A tyrosine stands out from a helix near the start of the 5'-nucleotidase chain, offering both a flat ring and a hydroxyl to an approaching protein. Around it lie a second tyrosine, several aliphatic side chains, a phenylalanine and loops rich in charge. The starting design, a 79-residue helical minibinder, laid its third helix across this patch. Every structure and every effect on binding described here was computed, not measured.

Target sequence: MDKILNQYEGPYLADIQKVIGHSTVPLYRYFVIENTIDTMILDAISWQVPDVDIVLSNGFRFCPPRSTPDQTGNIPITNGFVFDMLPVDSQIRTGKVTGKQLSDWLEKELNNVFATDASKRFGGWVIKFKGMNVEFNAFGEEGKRVQKVMVKDQPLDLEKVYKICACERDGDPEDMLCRMRNVKETVNTPFTLHQAMKNYLSSNSPVTPTPHKSAIALDAPATLLTQVTGVDYEFR

Starting binder: SKSEKIILELAAEALLLAEKILKTSDPKTRRRLIKALEKVMKELKREVEKQNDDGRLSRKTRRLYWVVKQFAEEVRNRF

The two are predicted to dock like this:
């Protein structure tokens, strides 16, 4: 691996290190519910593709935090950091789902994280979204964790059709988006994740990706998993 | 590791195809090689997505994928 990197990476090293924007707040991920990196990703997608009800992100688990300001007093975001947080430059897609599909998906995703039987858990916490507000019981009964869902200040309507936006994943069926099945009218936008992030930062830097409080656990503190054991976080 | 070896093998195949495209002057052969490169790059992307979802994608393999992607795109765009 090192031999190939040494042979091919040279022309790209300056680009990897290029600063393309700044954050006014520490950028980190290792939270079960919301974090500043996933908030920034959702903000970028929402900014680039504004005509949707809900933006979804699958939440990448491994990304070194950035908390050290440069001479501007803000935290630099490089091309290399964009690849660290988004290693796959997925196409951004839109689609349509009912409120019932959203409700069922939320329950499934929560059980993937909070199932008491660890053999039933899948993928870790991936409830990252913008455009809806969800209150839930993390340690509630399977299928009954979701307590309240609001979209644009209205209760979720199980029969209503909502327009969602998320990343394409290679190998998924045509009617799947963000592990939600039977998605209708799927359309590829002209944008990828990296394009959306770069365009967003170019137009909006410095950014302040404050978690939207889109997901609230009623029976657990928001900081339940604020630090991964054995990892030292910089917040300066 | 086994996960890193899979990425390394796909990356090496993509780089080999990209180098052949640069050396080929025959337009018909070049189009065939470009299609082969696109197929390998699709396979590489899929494997990177799988390892990322599973939490098995190392920092070094992320860098390798990024470099290979940039090089393949530059070669593809030249022709």
């Amino acid at each position: 691996m090192d031999k190939i990197l040494n042979q091919y990476e040279g022309p790209y090293l300056a680009d990897i290190q290029k600063v393309i924007g700044h954050s006014t707040v520490p950028l980190y991920r290792y939270f079960v519910i919301e974090n500043t990196i996933d908030t920034m990703i959702l903000d970028a997608i929402s900014w680039q593709v504004p005509d949707v009800d809900i933006v979804l992100s699958n939440g990448f688990r491994f990304c070194p935090p950035r908390s050290t300001p440069d001479q501007t007093g803000n935290i630099p975001i490089t091309n290399g950091f964009v690849f660290d947080m988004l290693p796959v430059d997925s196409q951004i897609r839109t689609g349509k789902v009912t409120g019932k599909q959203l409700s069922d998906w939320l329950e499934k995703e929560l059980n993937n994280v909070f199932a008491t039987d660890a053999s039933k858990r899948f993928g870790g916490w991936v409830i990252k979204f913008k455009g809806m507000n969800v209150e839930f019981n993390a340690f509630g009964e399977e299928g009954k964790r979701v307590q309240k869902v609001m979209v644009k200040d209205q209760p979720l309507d199980l029969e209503k059709v909502y327009k969602i936006c998320a990343c394409e994943r290679d190998g998924d069926p045509e009617d799947m988006l963000c592990r939600m099945r039977n998605v209708k009218e799927t359309v590829n936008t002209p944008f990828t994740l990296h394009q959306a992030m770069k365009n967003y930062l170019s137009s909006n830097s410095p950014v302040t990706p404050t978690p939207h409080k889109s997901a609230i656990a009623l029976d657990a503190p928001a900081t339940l998993l604020t630090q991964v054991t054995g990892v030292d976080y910089e917040f300066r | 590791s086994k996960s890193e070896k899979i990425i390394l093998e796909l990356a090496a195949e993509a780089l080999l195809l990209a180098e052949k495209i640069l050396k080929t002057s025959d337009p018909k052969t070049r189009r065939r090689l470009i299609k082969a490169l696109e197929k390998v790059m699709k396979e590489l992307k899929r494997e990177v997505e799988k390892q990322n979802d599973d939490g098995r994608l190392s920092r070094k393999t992320r860098r390798l994928y990024w470099v290979v992607k940039q090089f393949a795109e530059e070669v593809r765009n030249r022709f």

Swaps always refer to the binder, and each mutant was built on the running best and compared with it.

## Mutant 1

K45R + W66Y + E74D gave a better predicted binder and became the running best. On helix 2, Lys45 had rested against target Val88 and Asp170; arginine kept Val88 and formed a salt bridge with target Glu168. On helix 3, Tyr66 gave up the tryptophan's contact with target Tyr12, stayed on Ile16 and Phe83, and hydrogen-bonded to Asp15. Asp74 retained the glutamate's hydrogen bond to target Tyr12. The new polar links plausibly helped, though neither was tested alone.

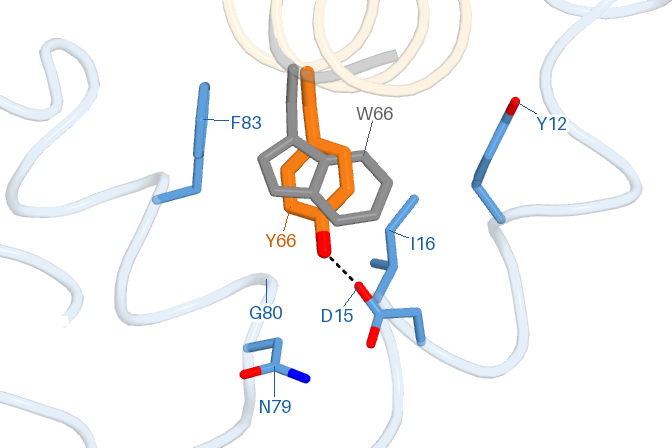
W66Y near target Tyr12, Asp15, Ile16 and Phe83, with the old side chain gray, the new one orange and the target's residues blue. Throughout, dashed lines are the polar contacts of just the one model drawn; only those that persist from model to model count as bonds in the text.

## Mutant 2

R46M + T61I + L64M was a poorer predicted binder. Methionine could not maintain Arg46's salt bridge to target Asp170, and binder Arg45 switched to that residue from Glu168. On helix 3, Ile61 sat more fully on target Met1, but Met64 lost the leucine's contact with target Leu5. The losses apparently outweighed the gain.

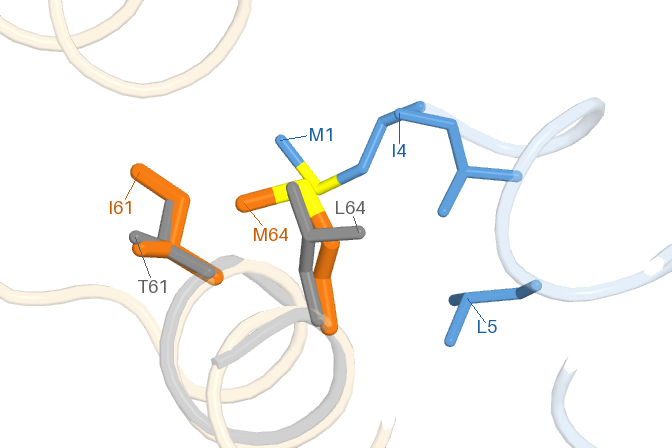
L64M and T61I beside target Met1, Ile4 and Leu5.

## Mutant 3

N52E + Y65M + Y66W + V67K made a far poorer predicted binder. No reliable complex emerged, so only the old contacts offer clues. Val67 had nestled among target Tyr8, Glu9 and Tyr12, probably a cramped spot for a long, charged lysine. The swaps also replaced both tyrosines lying on target Phe83 and the asparagine beside target Pro87.

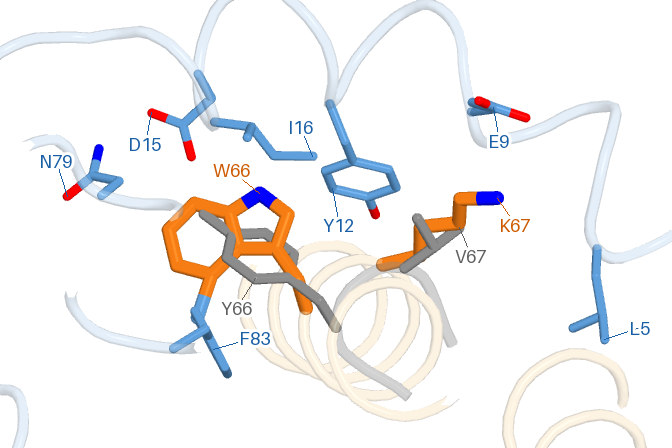
Y66W and V67K among target Glu9, Tyr12, Asp15, Ile16 and Phe83.

## Mutant 4

With R59E + T61M + R63I + Y66I, the design was a much poorer predicted binder, and its placement was uncertain. Glu59 might have been expected to relieve repulsion from target Arg66. However, Arg63 had stretched across target Leu5 and Ile16, and Tyr66 had covered Ile16 and Phe83. Two shorter, β-branched isoleucines may have filled that surface badly.

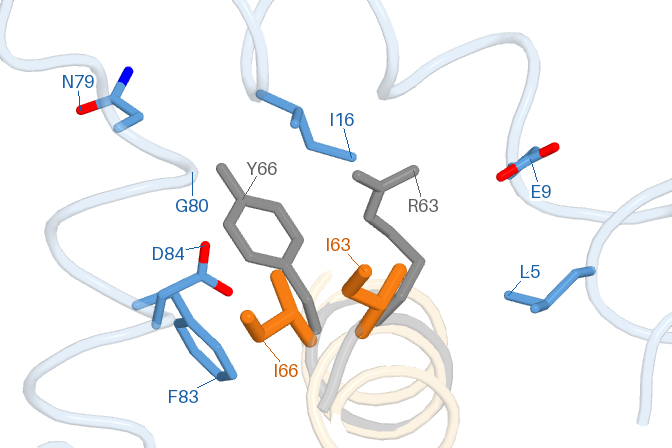
Y66I and R63I, laid onto the earlier design's pose, near target Leu5, Ile16 and Phe83.

## Mutant 5

L15K + E49Q + N52Q + Y65Q also yielded a far poorer predicted binder. It could not be docked with confidence. Leu15 on helix 1 had leaned on target Tyr8, and Tyr65 on target Phe83, so making both polar may have removed useful hydrophobic cover. The two helix 2 swaps, facing target Pro87, Val88 and Arg169, could not be judged separately.

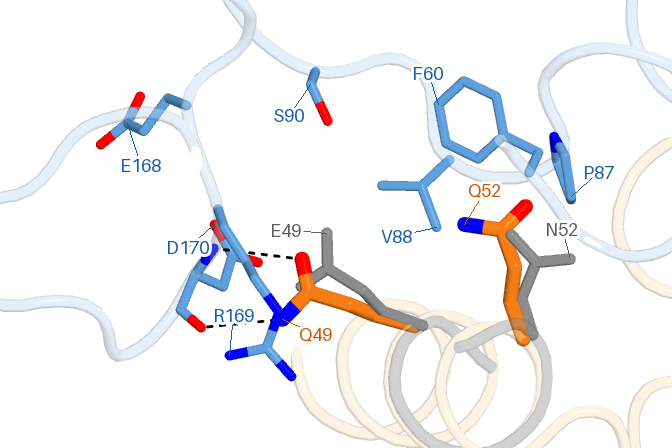
E49Q and N52Q by target Pro87, Val88, Arg169 and Asp170.

## Mutant 6

L15I + L64I + D74G produced a poorer predicted binder. Both isoleucines kept the leucines' partners, and Ile15 added target Ile4. Gly74, however, lost the hydrogen bond to target Tyr12. That was the clearest loss, although glycine and isoleucine also favor a helix less than leucine does, so the binder's own stability may have contributed.

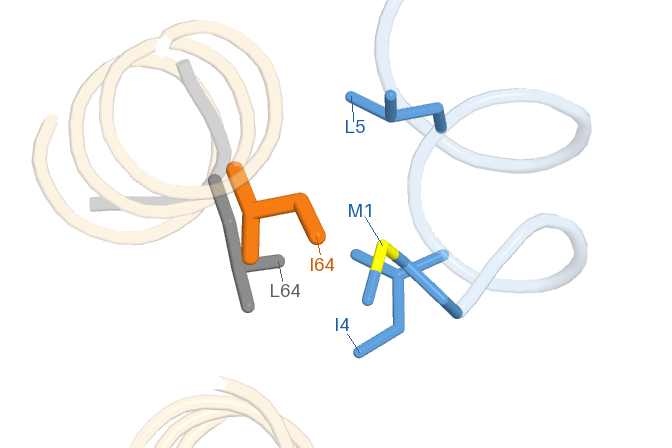
L64I against target Met1, Ile4 and Leu5.

## Mutant 7

A poorer predicted binder came from R45K + V48L + D54E. Lys45 still lay on target Val88 but no longer paired with Glu168. Leu48 only brushed target Pro87 and Val88, and position 54 made no lasting contact either way. The missing salt bridge seemed the likeliest cause, as arginine has more reach and more hydrogen-bond donors than lysine.

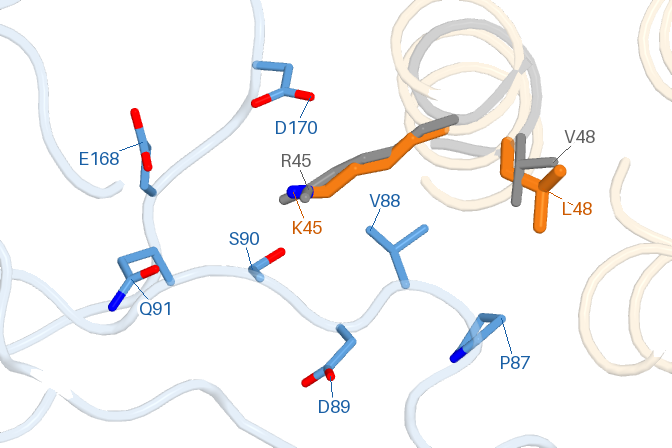
R45K and V48L near target Pro87, Val88 and Glu168.

## Mutant 8

E19N + R45A + E49D + Y65K was a far poorer predicted binder. Ala45 lost the bridge to target Glu168 and most of its hold on Val88, while Lys65 left target Phe83 for a hydrogen bond to the Pro87 backbone. Asn19 still bonded to target Tyr8 but no longer lay against it. Asp49 traded a backbone bond with target Asp170 for salt bridges to Arg61 and Arg169. The new ion pairs evidently did not make up for the losses.

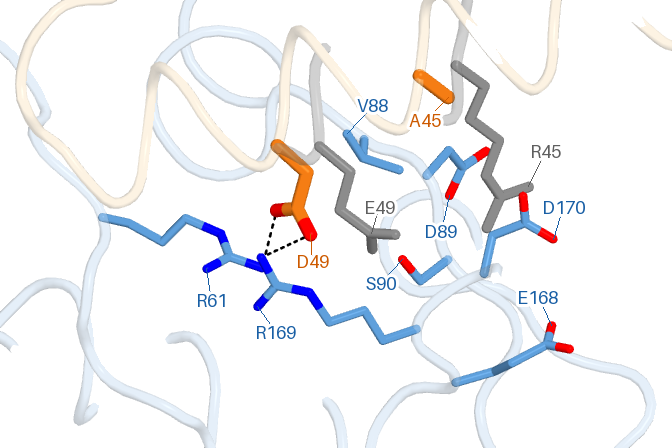
E49D and R45A among target Arg61, Val88, Glu168, Arg169 and Asp170.

## Mutant 9

L15Y + R46M + Y66F + K69E left the design a much poorer predicted binder. Its position on the target was unresolved, but the chemistry suggested several costs. Met46 could not pair with target Asp170, Phe66 had no hydroxyl for target Asp15, and Glu69 brought negative charge near target Asp89. Tyr15 also added bulk where leucine had met target Tyr8.

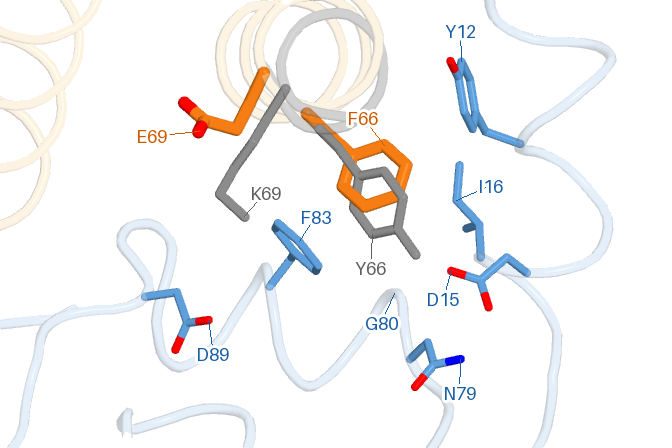
Y66F and K69E near target Asp15, Ile16, Phe83 and Asp89.

## Mutant 10

L8T + A12Q + E49Q + N52D proved a better predicted binder and took over as the running best. On helix 1, Thr8 loosened the contact with target Met1, while Gln12 reached Ile4, which alanine had only grazed. Gln49 kept the glutamate's contacts with target Val88, Arg169 and the Asp170 backbone, and now also settled against Asp170. A neutral amide probably suited that acidic neighbor. Asp52 stayed on target Pro87 but let go of Arg61. Since E49Q also appeared in mutant 5, it was no guarantee of improvement.

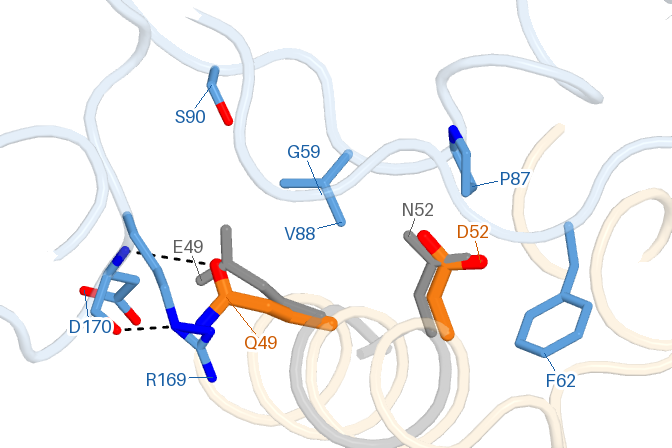
E49Q and N52D by target Pro87, Val88, Arg169 and Asp170.

## Mutant 11

T61S + Q70M + F71Y was an essentially equivalent predicted binder and was not kept. Ser61 skimmed target Met1 as threonine had, Met70 took the glutamine's place on target Tyr12, and Tyr71 met both Tyr8 and Tyr12 as phenylalanine had. Similar shapes apparently served equally well.

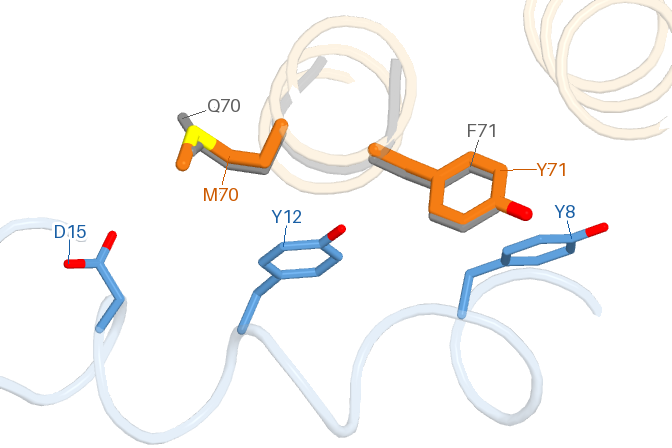
F71Y and Q70M beside target Tyr8 and Tyr12.

## Mutant 12

E19N + V48I + S58F + F71G resulted in a poorer predicted binder. Gly71 removed the ring spanning target Tyr8 and Tyr12, and the shorter Asn19 lost the hydrogen bond to Tyr8. Ile48 remained marginal. Phe58, in the loop before helix 3, gained contact with target Arg236, seemingly too little to offset uncovering the tyrosines.

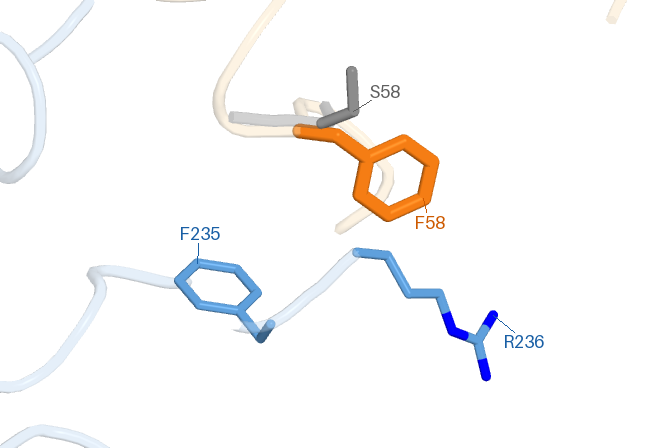
S58F next to target Phe235 and Arg236.

## Mutant 13

L15F + Q49E + G55K + K60L gave a far poorer predicted binder. Glu49 put negative charge back beside target Asp170, and Leu60 abolished the lysine's salt bridge to target Asp2. Phe15 picked up target Ile4, and Lys55 reached target Phe62, Gly123 and Trp125, so the electrostatic changes may have mattered more than the added surface.

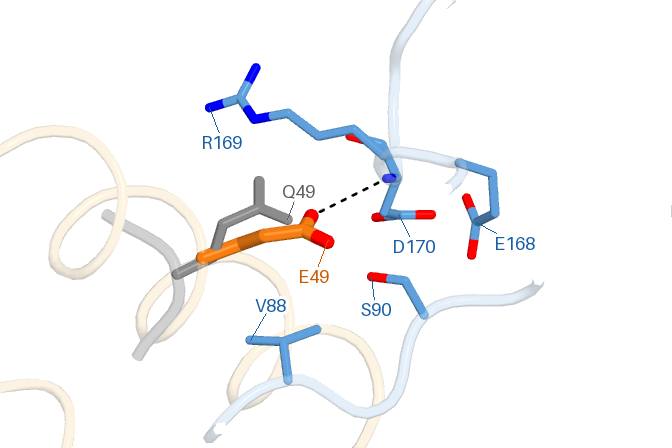
Q49E near target Val88, Arg169 and Asp170.

## Mutant 14

R46K + V48S + F71I made for a much poorer predicted binder. Lys46 lost the arginine's bridge to target Asp170, although binder Arg45 picked up that partner. Ser48 stayed peripheral, and Ile71 still touched target Tyr8 and Tyr12. Isoleucine may match those rings less well than phenylalanine, but the contacts did not explain so large a drop.

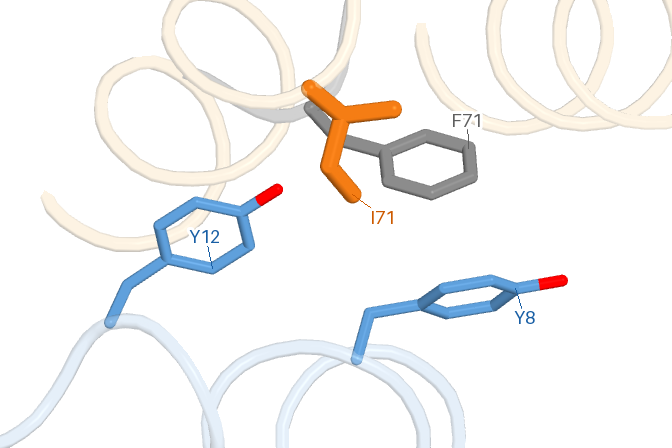
F71I against target Tyr8 and Tyr12.

## Mutant 15

With D54E + R59I + K60L + L64Y came a poorer predicted binder. Ile59 removed a positive charge near target Arg66 and met target Pro64, while Glu54 stayed clear of the target. Leu60 again forfeited the bridge to target Asp2. Tyr64 touched only Ile4, where leucine had fitted among target Met1, Ile4 and Leu5, suggesting that the ring was too bulky for this niche.

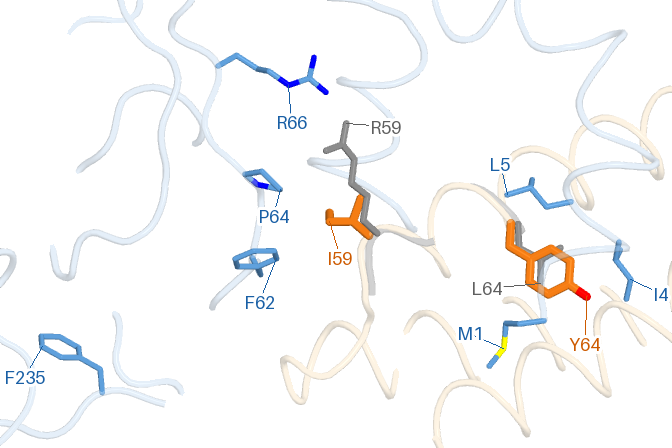
R59I and L64Y near target Met1, Ile4, Leu5, Pro64 and Arg66.

## Mutant 16

K5Q + T61S + Q70M was neither a better nor a poorer predicted binder, and the running best stood. Binder position 5 had no stable partner before or after. Ser61 and Met70 preserved the contacts with target Met1 and Tyr12, reinforcing the impression that these positions tolerate modest changes.

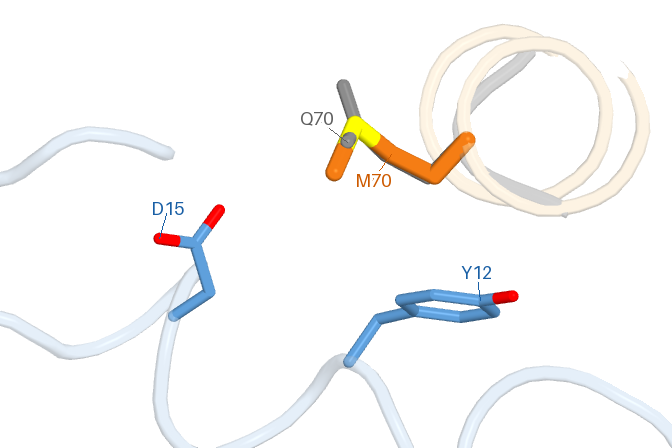
Q70M beside target Tyr12 and Asp15.

## Mutant 17

E19Q + K60R + R62P + Y66L gave a comparable predicted binder and was not carried forward. Gln19 kept the hydrogen bond to target Tyr8, and Arg60 kept the bridge to target Asp2. Pro62 exchanged hydrogen bonds to the backbone of target Phe62 and Asp84 for nonpolar contact with Phe62. Leu66 lost the bond to target Asp15 but still covered Ile16 and Phe83. Those lost bonds therefore seemed dispensable, or were offset by gains such as binder Asp52 bonding to the target Arg61 backbone.

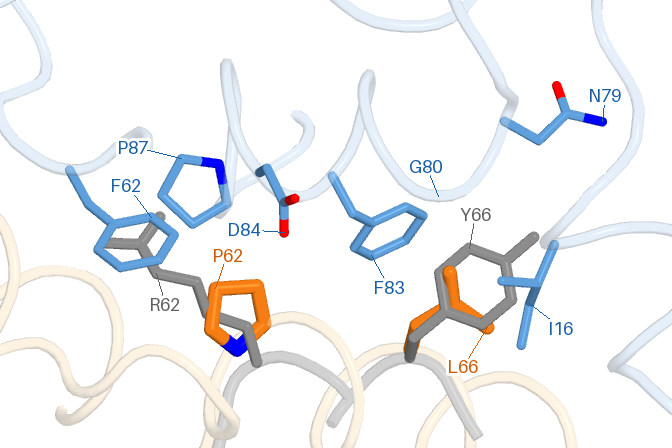
Y66L and R62P among target Ile16, Phe62, Phe83 and Asp84.

## The overall best

Mutant 10 was the best design, a far better predicted binder than the start. It carried K45R + W66Y + E74D from mutant 1 together with L8T + A12Q + E49Q + N52D.

Final binder: SKSEKIITELAQEALLLAEKILKTSDPKTRRRLIKALEKVMKELRREVQKQDDDGRLSRKTRRLYYVVKQFAEDVRNRF

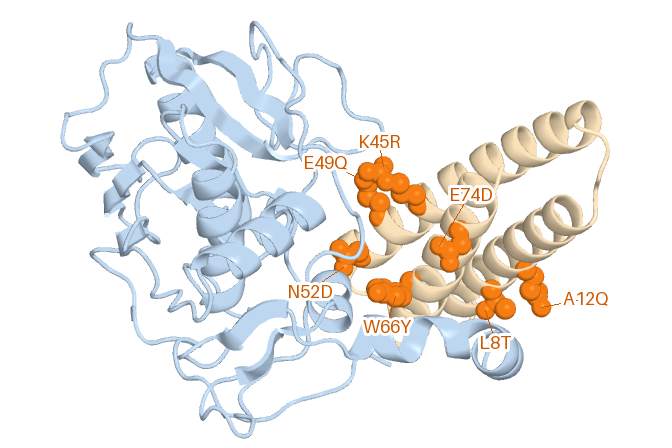
The whole final complex, with the target pale blue, the binder pale orange and side chains that differ from the start as orange spheres.

## What the target wants

Because swaps always came in groups, these preferences are inferences. Along the target's N-terminal helical stretch, the predictions favor close nonpolar packing: binder Leu64 among Met1, Ile4 and Leu5, with Leu15, Val67 and an aromatic ring at 71 around the two tyrosines. At the rim, they favor glutamate or glutamine at 19 for target Tyr8, and a hydrogen-bonding side chain such as Asp74 for target Tyr12. Over target Ile16 and Phe83, they favor keeping Arg63 and Tyr65, with tyrosine or leucine at 66.

The target's acidic residues are best met, in these models, by arginines at binder positions 45 and 46 for Glu168 and Asp170, a neutral glutamine at 49, and lysine or arginine at 60 for Asp2. Binder positions 5, 61 and 70 appear forgiving. The predictions disfavor removing those positive charges, putting glutamate beside target Asp170, replacing the central nonpolar contacts with charged side chains or glycine, and giving up established contacts for extra surface at the edge.